# A nanobody against the immunity protein Imm1

A phenylalanine near the C terminus of the target, the immunity protein Imm1 from *Actinokineospora alba*, offered an aromatic ring for a binder to enclose. The rest of the site comprised acidic loops and neighbouring strands. The binder was a 126-residue nanobody.

Target sequence, possibly a single domain: MHVLTTTAPFGATLRTTDGGGVASELVVGIHDNRGALYYSDDTGSWYTHGPTPDDHGPVYAEVDFPDHSEIPAADIRAALTEYVHKQARPIGVTWKQDPFAG

Starting nanobody: EVQLVESGGGLVQAGDSLRLSCTASGRTSEIYIMAWFRQAPGKEREFVSVIRLRRGRTDYADSVRGRFSISADSAKNTVYLQMNSLKPEDTAVYYCAVVSGPVVTRSEYLSRVAHWGQGTQVTVSS

A model of the two together, with the target as the first chain:
């Protein structure tokens, strides 16, 4: 994920598929040394949980994340590598459940 | 839970204006993005406009850009769609929606809708 170290804002959706359908989804937003992740599969949806409130809410390349989602870019890069390799929700970051998830 | 109630639809003539309203109630503190969609008879529901409530940023489908304007009144939990220069092809049921989850491309708004309103009919006669 070489482009995730750039200073330009970046947003992307990664997906895994299963039997012709989407099995999981990871949405990344990153800018400079910070960013956020969203993960979903058939069991739920989650955002990364960051330690510090952001009164403007995290937004990267016009991709909105809930308050308290922002984490360091190094953690995002590690999580993306894990996702590509294991095709499952990364365990190296702290997650919070999407408030609208079923 | 969240409930969305649309109002303001009706029958108008081509060239007229109409203003739709959507009021949210219930668990509204987690709402960051609200949108309008529409569905014409025999067609799929399509994106019309979105407002990102935290910073007030807006976007529009190309077919309505420059004619429609979305705005919000946070004190009233209400989002508006001002529709100017209406055309017969704008005839549809208009749905208010809460969008939850991140959106990278405009085509993803539909898949991120968490709650729908019941819809309000707009009919534009020539």
């Amino acid at each position: 994920m070489h482009v995730l170290t750039t200073t330009a804002p970046f947003g992307a959706t990664l997906r895994t598929t299963d039997g012709g359908g989407v099995a999981s989804e990871l949405v990344v937003g990153i800018h400079d040394n910070r960013g956020a992740l969203y993960y979903s599969d058939d069991t739920g949806s989650w955002y990364t949980h960051g330690p510090t409130p952001d009164d403007h809410g995290p937004v990267y390349a016009e991709v909105d994340f809930p308050d308290h989602s922002e984490i360091p870019a190094a953690d995002i890069r590690a999580a993306l590598t894990e996702y590509v390799h294991k095709q499952a929700r990364p365990i190296g970051v702290t997650w919070k459940q999407d408030p609208f998830a079923g | 839970e969240v409930q969305l109630v649309e109002s303001g639809g009706g029958l108008v003539q081509a060239g007229d204006s109409l203003r739709l309203s959507c009021t949210a109630s219930g668990r509204t503190s987690e709402i960051y993005i609200m949108a309008w969609f529409r569905q014409a008879p025999g067609k799929e529901r399509e994106f019309v406009s979105v407002i990102r409530l935290r910073r007030g940023r807006t976007d529009y489908a190309d077919s309505v850009r420059g004619r429609f304007s979305i705005s919000a009144d946070s004190a009233k939990n209400t989002v508006y769609l001002q529709m100017n220069s209406l055309k017969p092809e704008d005839t549809a049921v208009y749905y208010c929606a809460v969008v939850s989850g991140p959106v990278v491309t405009r085509s993803e708004y539909l898949s991120r809708v968490a709650h729908w309103g019941q819809g309000t009919q707009v009919t534009v006669s020539s």

Numbering runs sequentially along each chain rather than by an antibody scheme. At the start, the binder's CDR1 and CDR3 surrounded that ring, target Phe100, CDR2 faced the loop from His56 to Asp67, and CDR3 also reached across the strands. All structures and effects described here came from modelling, and none was checked by experiment. Each round was compared with the parent sequence, the best design up to that point.

## Round 1: Y32F

Y32F in CDR1 left predicted affinity about the same. Binder Tyr32 had packed against target Pro66, and phenylalanine did likewise, suggesting that this contact needed no hydroxyl. The parent sequence was kept.

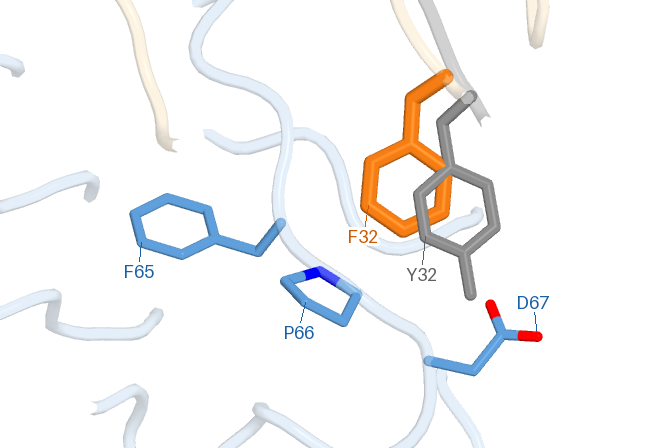
Y32F beside target Phe65, Pro66 and Asp67, with the old side chain gray, the new one orange and target residues blue. These views use one predicted model apiece and draw its polar contacts as dashes; only those that persist from model to model count as bonds in the text.

## Round 2: P102F

P102F in CDR3 was expected to reduce affinity sharply. Binder Pro102 had nestled among target Val27, Tyr38, Tyr47, Val63 and Phe65, whereas the variant could not be placed reliably. The compact proline ring probably suited both this hydrophobic pocket and the bend of its own loop. Proline stayed.

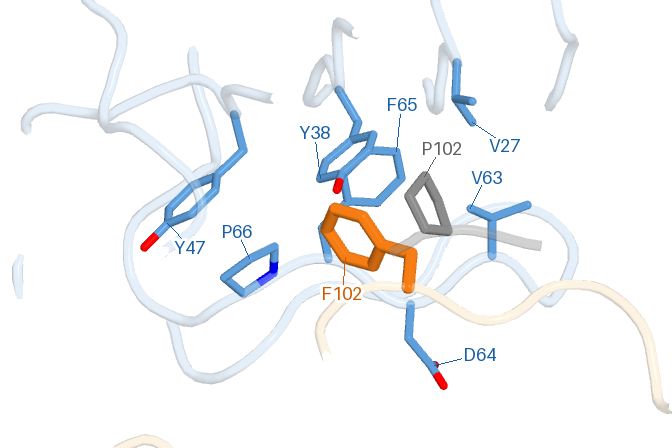
P102F among target Val27, Tyr38, Tyr47, Val63 and Phe65.

## Round 3: R52T, S100R, R112N

With R52T in CDR2 and S100R and R112N in CDR3, the nanobody was far less likely to bind, by the model. Binder Arg52 and Arg112 had formed salt bridges with target Asp64 and Glu25, respectively, and binder Ser100 had hydrogen-bonded to target Asp98. No dependable complex emerged, and the damage could not be assigned to one replacement. All were discarded.

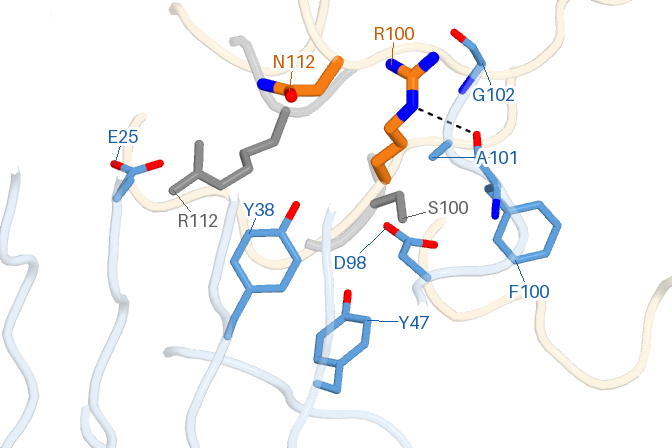
S100R and R112N, with target Glu25, Tyr38, Asp98 and Phe100.

## Round 4: V104I

V104I in CDR3 performed about as well as the parent sequence in silico. Binder Val104 had touched target Gly11, Ala12 and Val63, but isoleucine touched only Ala12. Binder Pro102 also lost contact with target Tyr47 and Phe65, and binder Ser100 lost its hydrogen bond. The extra carbon seemed tolerated without improving the fit, and valine was retained.

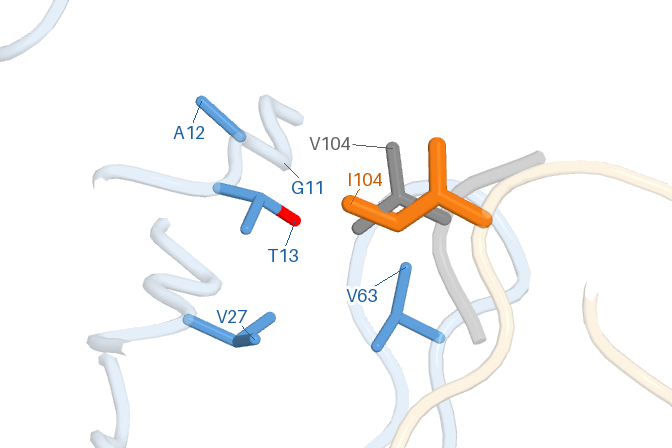
V104I near target Gly11, Ala12 and Val63.

## Round 5: I31P, R55S, P102D

Combining I31P in CDR1, R55S in CDR2 and P102D in CDR3 gave a design predicted to bind much worse. Binder Ile31 had only grazed target Phe100, while binder Arg55 had hydrogen-bonded to the backbone of target His56 and Gly57. The variant's position was uncertain. A carboxylate in the hydrophobic pocket that had held Pro102 was a plausible cause, though not an isolated one. The set was dropped.

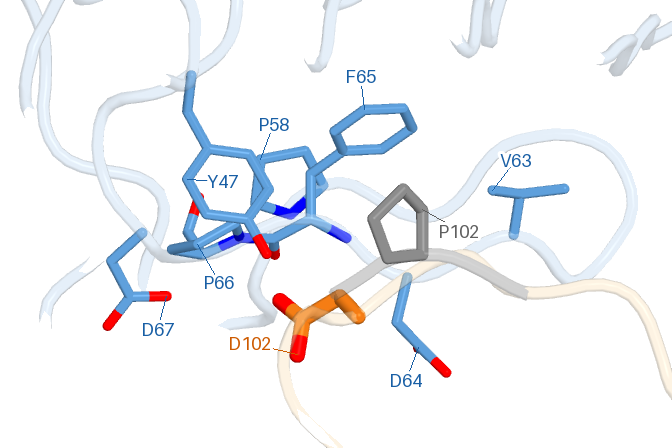
P102D, with the variant laid onto the earlier design's pose, near target Tyr47, Val63 and Phe65.

## Round 6: R55L

R55L made no appreciable difference to expected affinity. Leucine gave up the arginine's hydrogen bonds to the target backbone but kept its packing on target Val59 and added contact with Glu62. Although a few CDR3 contacts also lapsed, nonpolar packing apparently served about as well here as a charged tip. The parent sequence stood.

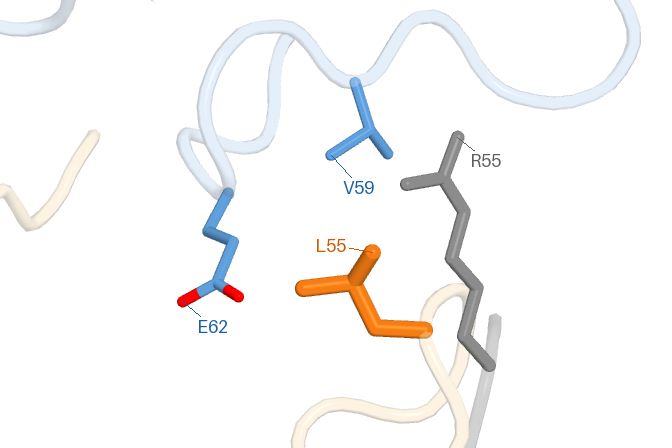
R55L by target Val59 and Glu62, with the old binder laid onto the new pose.

## Round 7: R55Y, R57G, R112E

The variant carrying R55Y and R57G in CDR2 and R112E in CDR3 underperformed badly in silico. It had no trustworthy binding mode. Binder Arg57 had paired with target Glu62, and binder Arg112 with target Glu25, which a glutamate might instead repel. Removing three positive charges opposite an acidic surface probably contributed, and none of the replacements was kept.

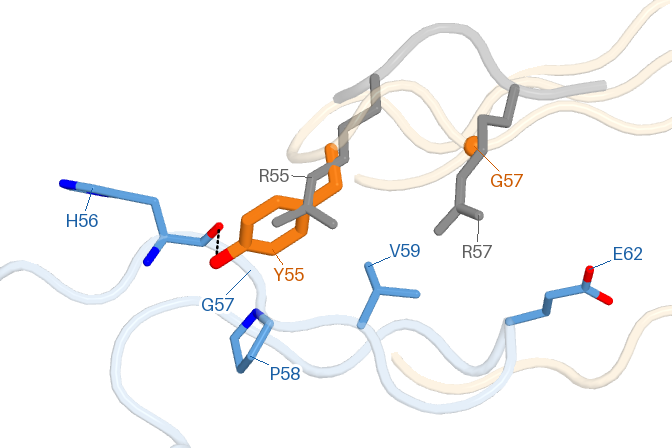
R55Y and R57G beside target His56, Gly57, Val59 and Glu62.

## Round 8: P102F, V104L, T105D

Together, the CDR3 replacements P102F, V104L and T105D were expected to reduce affinity greatly. The model found no convincing arrangement for the complex. Binder Pro102 and Val104 had supplied nonpolar packing, while Thr105 had no stable target contact. Since P102F alone had been similarly damaging, little could be learned about the other two. The parent sequence was unchanged.

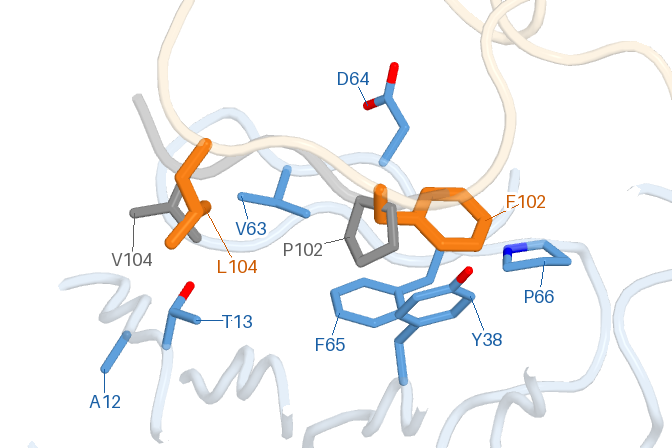
P102F and V104L near target Ala12, Tyr38, Val63 and Phe65.

## Round 9: P102I

P102I made the nanobody much less likely to bind, by the model. Proline's packing in the pocket by target Tyr38 and Phe65 gave way to an unresolved binding mode. Isoleucine is hydrophobic and smaller than phenylalanine, so proline's particular shape or backbone constraint appeared to matter more than hydrophobicity alone. Proline again stayed.

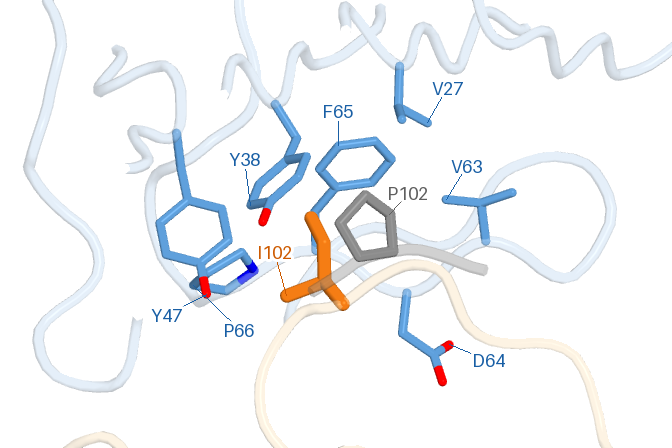
P102I among target Val27, Tyr38, Tyr47, Val63 and Phe65.

## Round 10: R52K

R52K was expected to enhance affinity. Like arginine, binder Lys52 hydrogen-bonded to the backbone of target Glu62, packed on Asp64 and formed a salt bridge with it. Binder Arg57 now also paired with target Asp64, perhaps because the slimmer lysine left it room. This variant became the parent sequence.

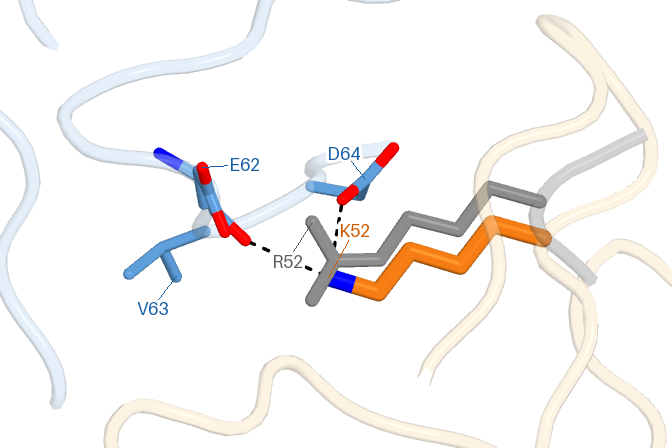
R52K beside target Glu62, Val63 and Asp64.

## Round 11: G101W

With G101W in CDR3, the design was predicted to bind far worse. The backbone of binder Gly101 had hydrogen-bonded to target Tyr47, but the tryptophan variant settled into no credible complex. An indole ring may have crowded this close approach, or the turn before binder Pro102 may have needed glycine's flexibility. Glycine was kept.

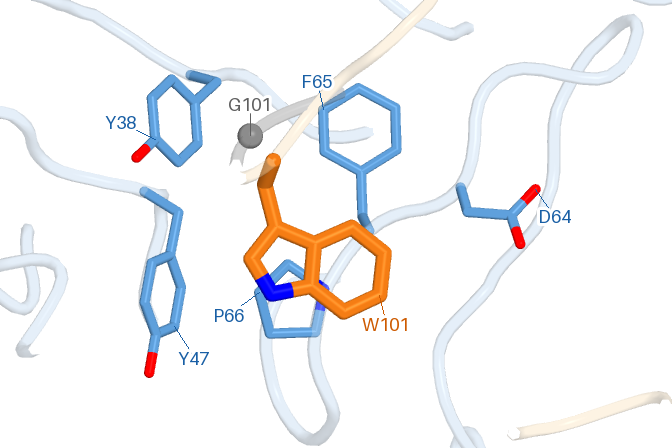
G101W near target Tyr38, Tyr47 and Phe65.

## Round 12: R106Q

R106Q in CDR3 outperformed the parent sequence in silico. Neither arginine nor glutamine made a lasting contact with the target, so the contacts did not explain the gain. Gln106 was carried forward alongside Lys52.

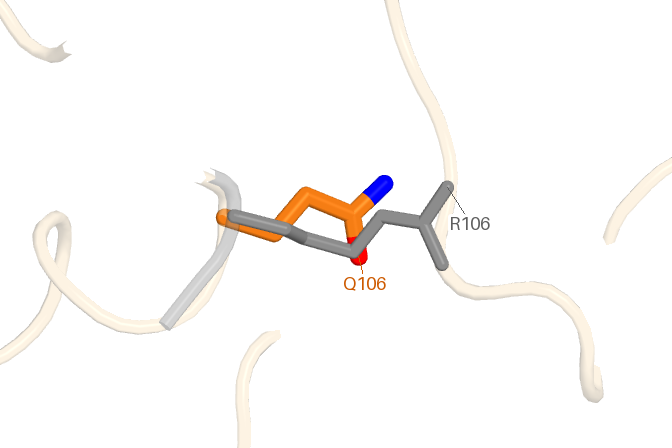
R106Q, with no target residue close enough to be drawn.

## Round 13: I31L, K52L, R55K

Predicted affinity fell steeply with I31L, K52L and R55K. Binder Leu31 packed on target Phe100 as isoleucine had. Binder Lys55 hydrogen-bonded to the backbone of target His56 instead of Gly57 and no longer touched Val59. Binder Leu52 still lay against target Asp64 but lost the salt bridge and the hydrogen bond to Glu62. A nonpolar group against that carboxylate was a likely liability, although untested alone. The replacements were rejected.

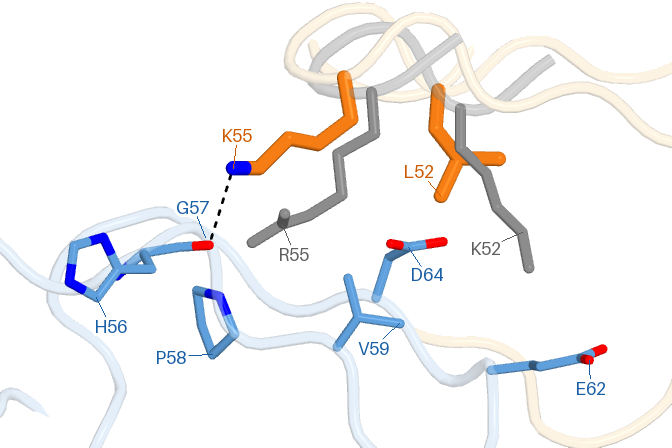
R55K and K52L by target His56, Gly57, Val59, Glu62 and Asp64.

## Round 14: K52N, S111R, R112K

K52N, joined by S111R and R112K in CDR3, yielded a design predicted to bind better. Binder Asn52 traded the salt bridge with target Asp64 for a hydrogen bond and bonded to the backbone of Gly57 instead of Glu62. Binder Arg111, unlike the serine before it, reached target Glu25, forming a salt bridge despite the nearby positive charge of target Arg15. Binder Lys112 kept its own bridge to Glu25, no longer approaching Arg15 or packing on Tyr38.

Elsewhere, binder Ile33 and Arg54 gained packing on the acidic loop, while binder Tyr32 and Pro102 lost contact with target Tyr47. No single replacement could be credited, and all three entered the parent sequence.

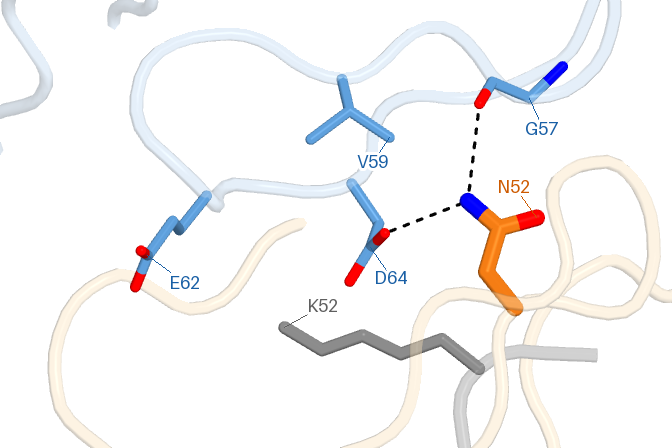
K52N beside target Gly57, Val59, Glu62 and Asp64.

## Round 15: Y32D

Y32D underperformed by a wide margin in silico. Binder Tyr32 had by now lain across target Asp64, Phe65 and Pro66, whereas aspartate held no persistent contact. Binder Ile33 and Asn52 also lost their packing on Asp64. Given the earlier tolerance of phenylalanine, the lost ring was a likely cause, perhaps compounded by repulsion from the acidic loop. Tyrosine remained.

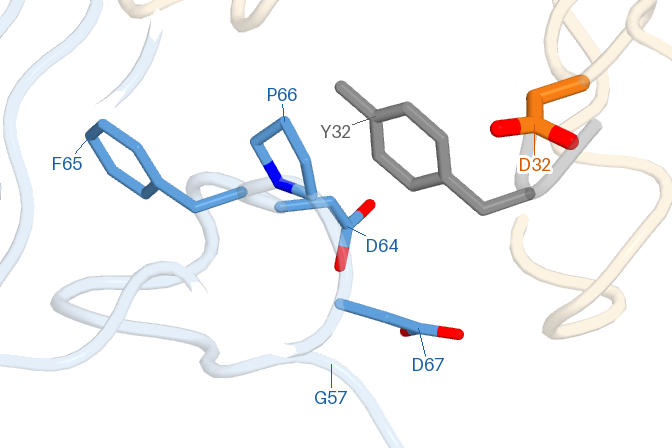
Y32D near target Asp64, Phe65, Pro66 and Asp67.

## Round 16: R57I

R57I left the nanobody far less likely to bind, by the model. Binder Arg57 had packed on target Val59 and Glu62 and paired with Asp64, and isoleucine maintained none of this. Binder Arg55 formed a bridge to Asp64 instead, evidently without compensating. The position appeared to need reach and positive charge, and arginine was retained.

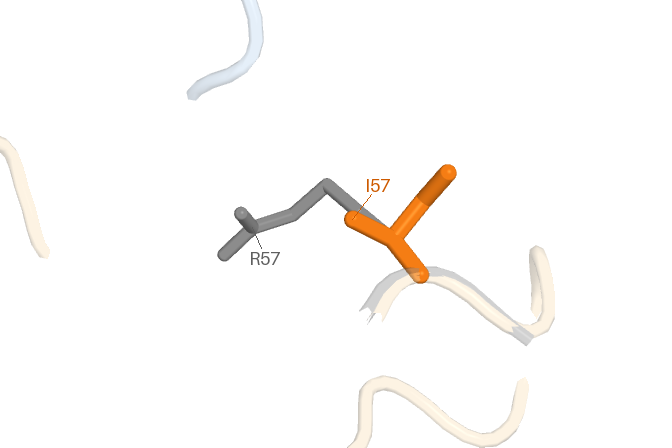
R57I, with the old binder laid onto the new pose and no target residue close enough to be drawn.

## Round 17: V104R

V104R was expected to reduce affinity. Arginine kept valine's contacts with target Gly11 and Ala12, reached Val27 and Val63, and hydrogen-bonded to the backbone of Gly11. Meanwhile, binder Asn52, Arg55 and Arg57 each lost a contact. Placing a charge on this nonpolar patch may have cost more than the added contacts returned. Valine stayed.

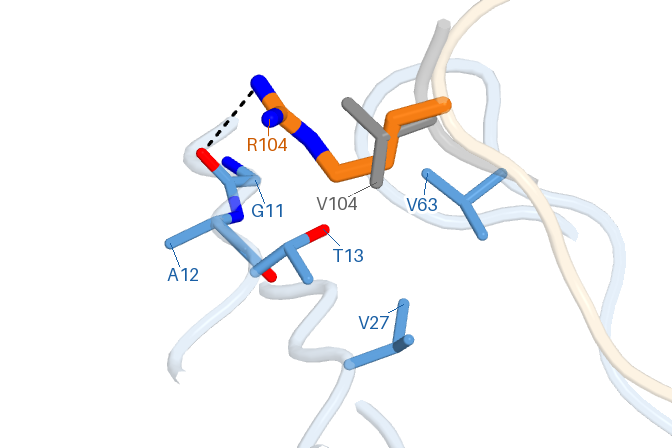
V104R among target Gly11, Ala12, Val27 and Val63.

## The final design

The best design was the parent sequence established in round 14, differing from the start by R52N, R106Q, S111R and R112K. It was predicted to bind far better than the starting nanobody, with a confidently modelled interface.

Final nanobody: EVQLVESGGGLVQAGDSLRLSCTASGRTSEIYIMAWFRQAPGKEREFVSVINLRRGRTDYADSVRGRFSISADSAKNTVYLQMNSLKPEDTAVYYCAVVSGPVVTQSEYLRKVAHWGQGTQVTVSS

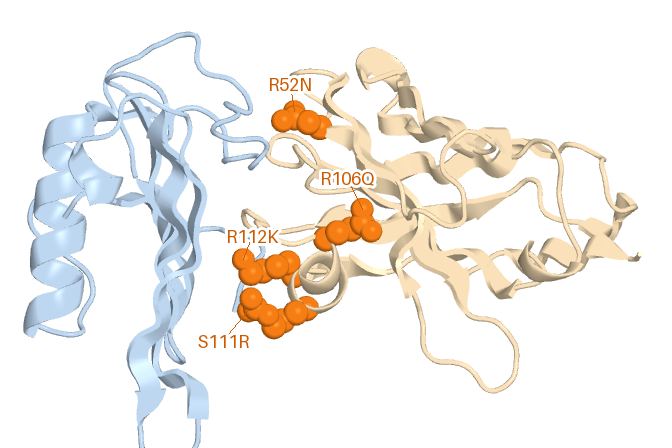
The final complex, with the target pale blue, the binder pale orange and side chains that differ from the start shown as orange spheres.

## What Imm1 asked of a binder

The predictions favored binder Gly101 and Pro102 at the hydrophobic pocket lined by target Val27, Tyr38 and Phe65, and disfavored the larger side chains tried there. Next to it, binder position 104 suited valine or isoleucine over target Gly11 and Ala12, rather than arginine.

Along the acidic loop, the model favored an aromatic ring at binder position 32 against target Pro66, and arginine at 57 reaching target Asp64. Aspartate at 32 and isoleucine at 57 were replacements to avoid. The favored designs had a hydrogen-bond donor, lysine or asparagine, at binder position 52, while 55 tolerated leucine. Glutamine was preferred to arginine at 106, for reasons unseen.

The best design also placed positive charges at binder positions 111 and 112 opposite target Glu25, paired binder Arg54 with target Asp67 and binder Glu108 with target Arg15, and enclosed target Phe100 with binder Val2, Glu30, Ile31 and Ala114. These features were never tested singly. Overall, the predictions favored compact nonpolar packing at the pocket, with hydrogen-bond donors and positive charges facing the carboxylates around it.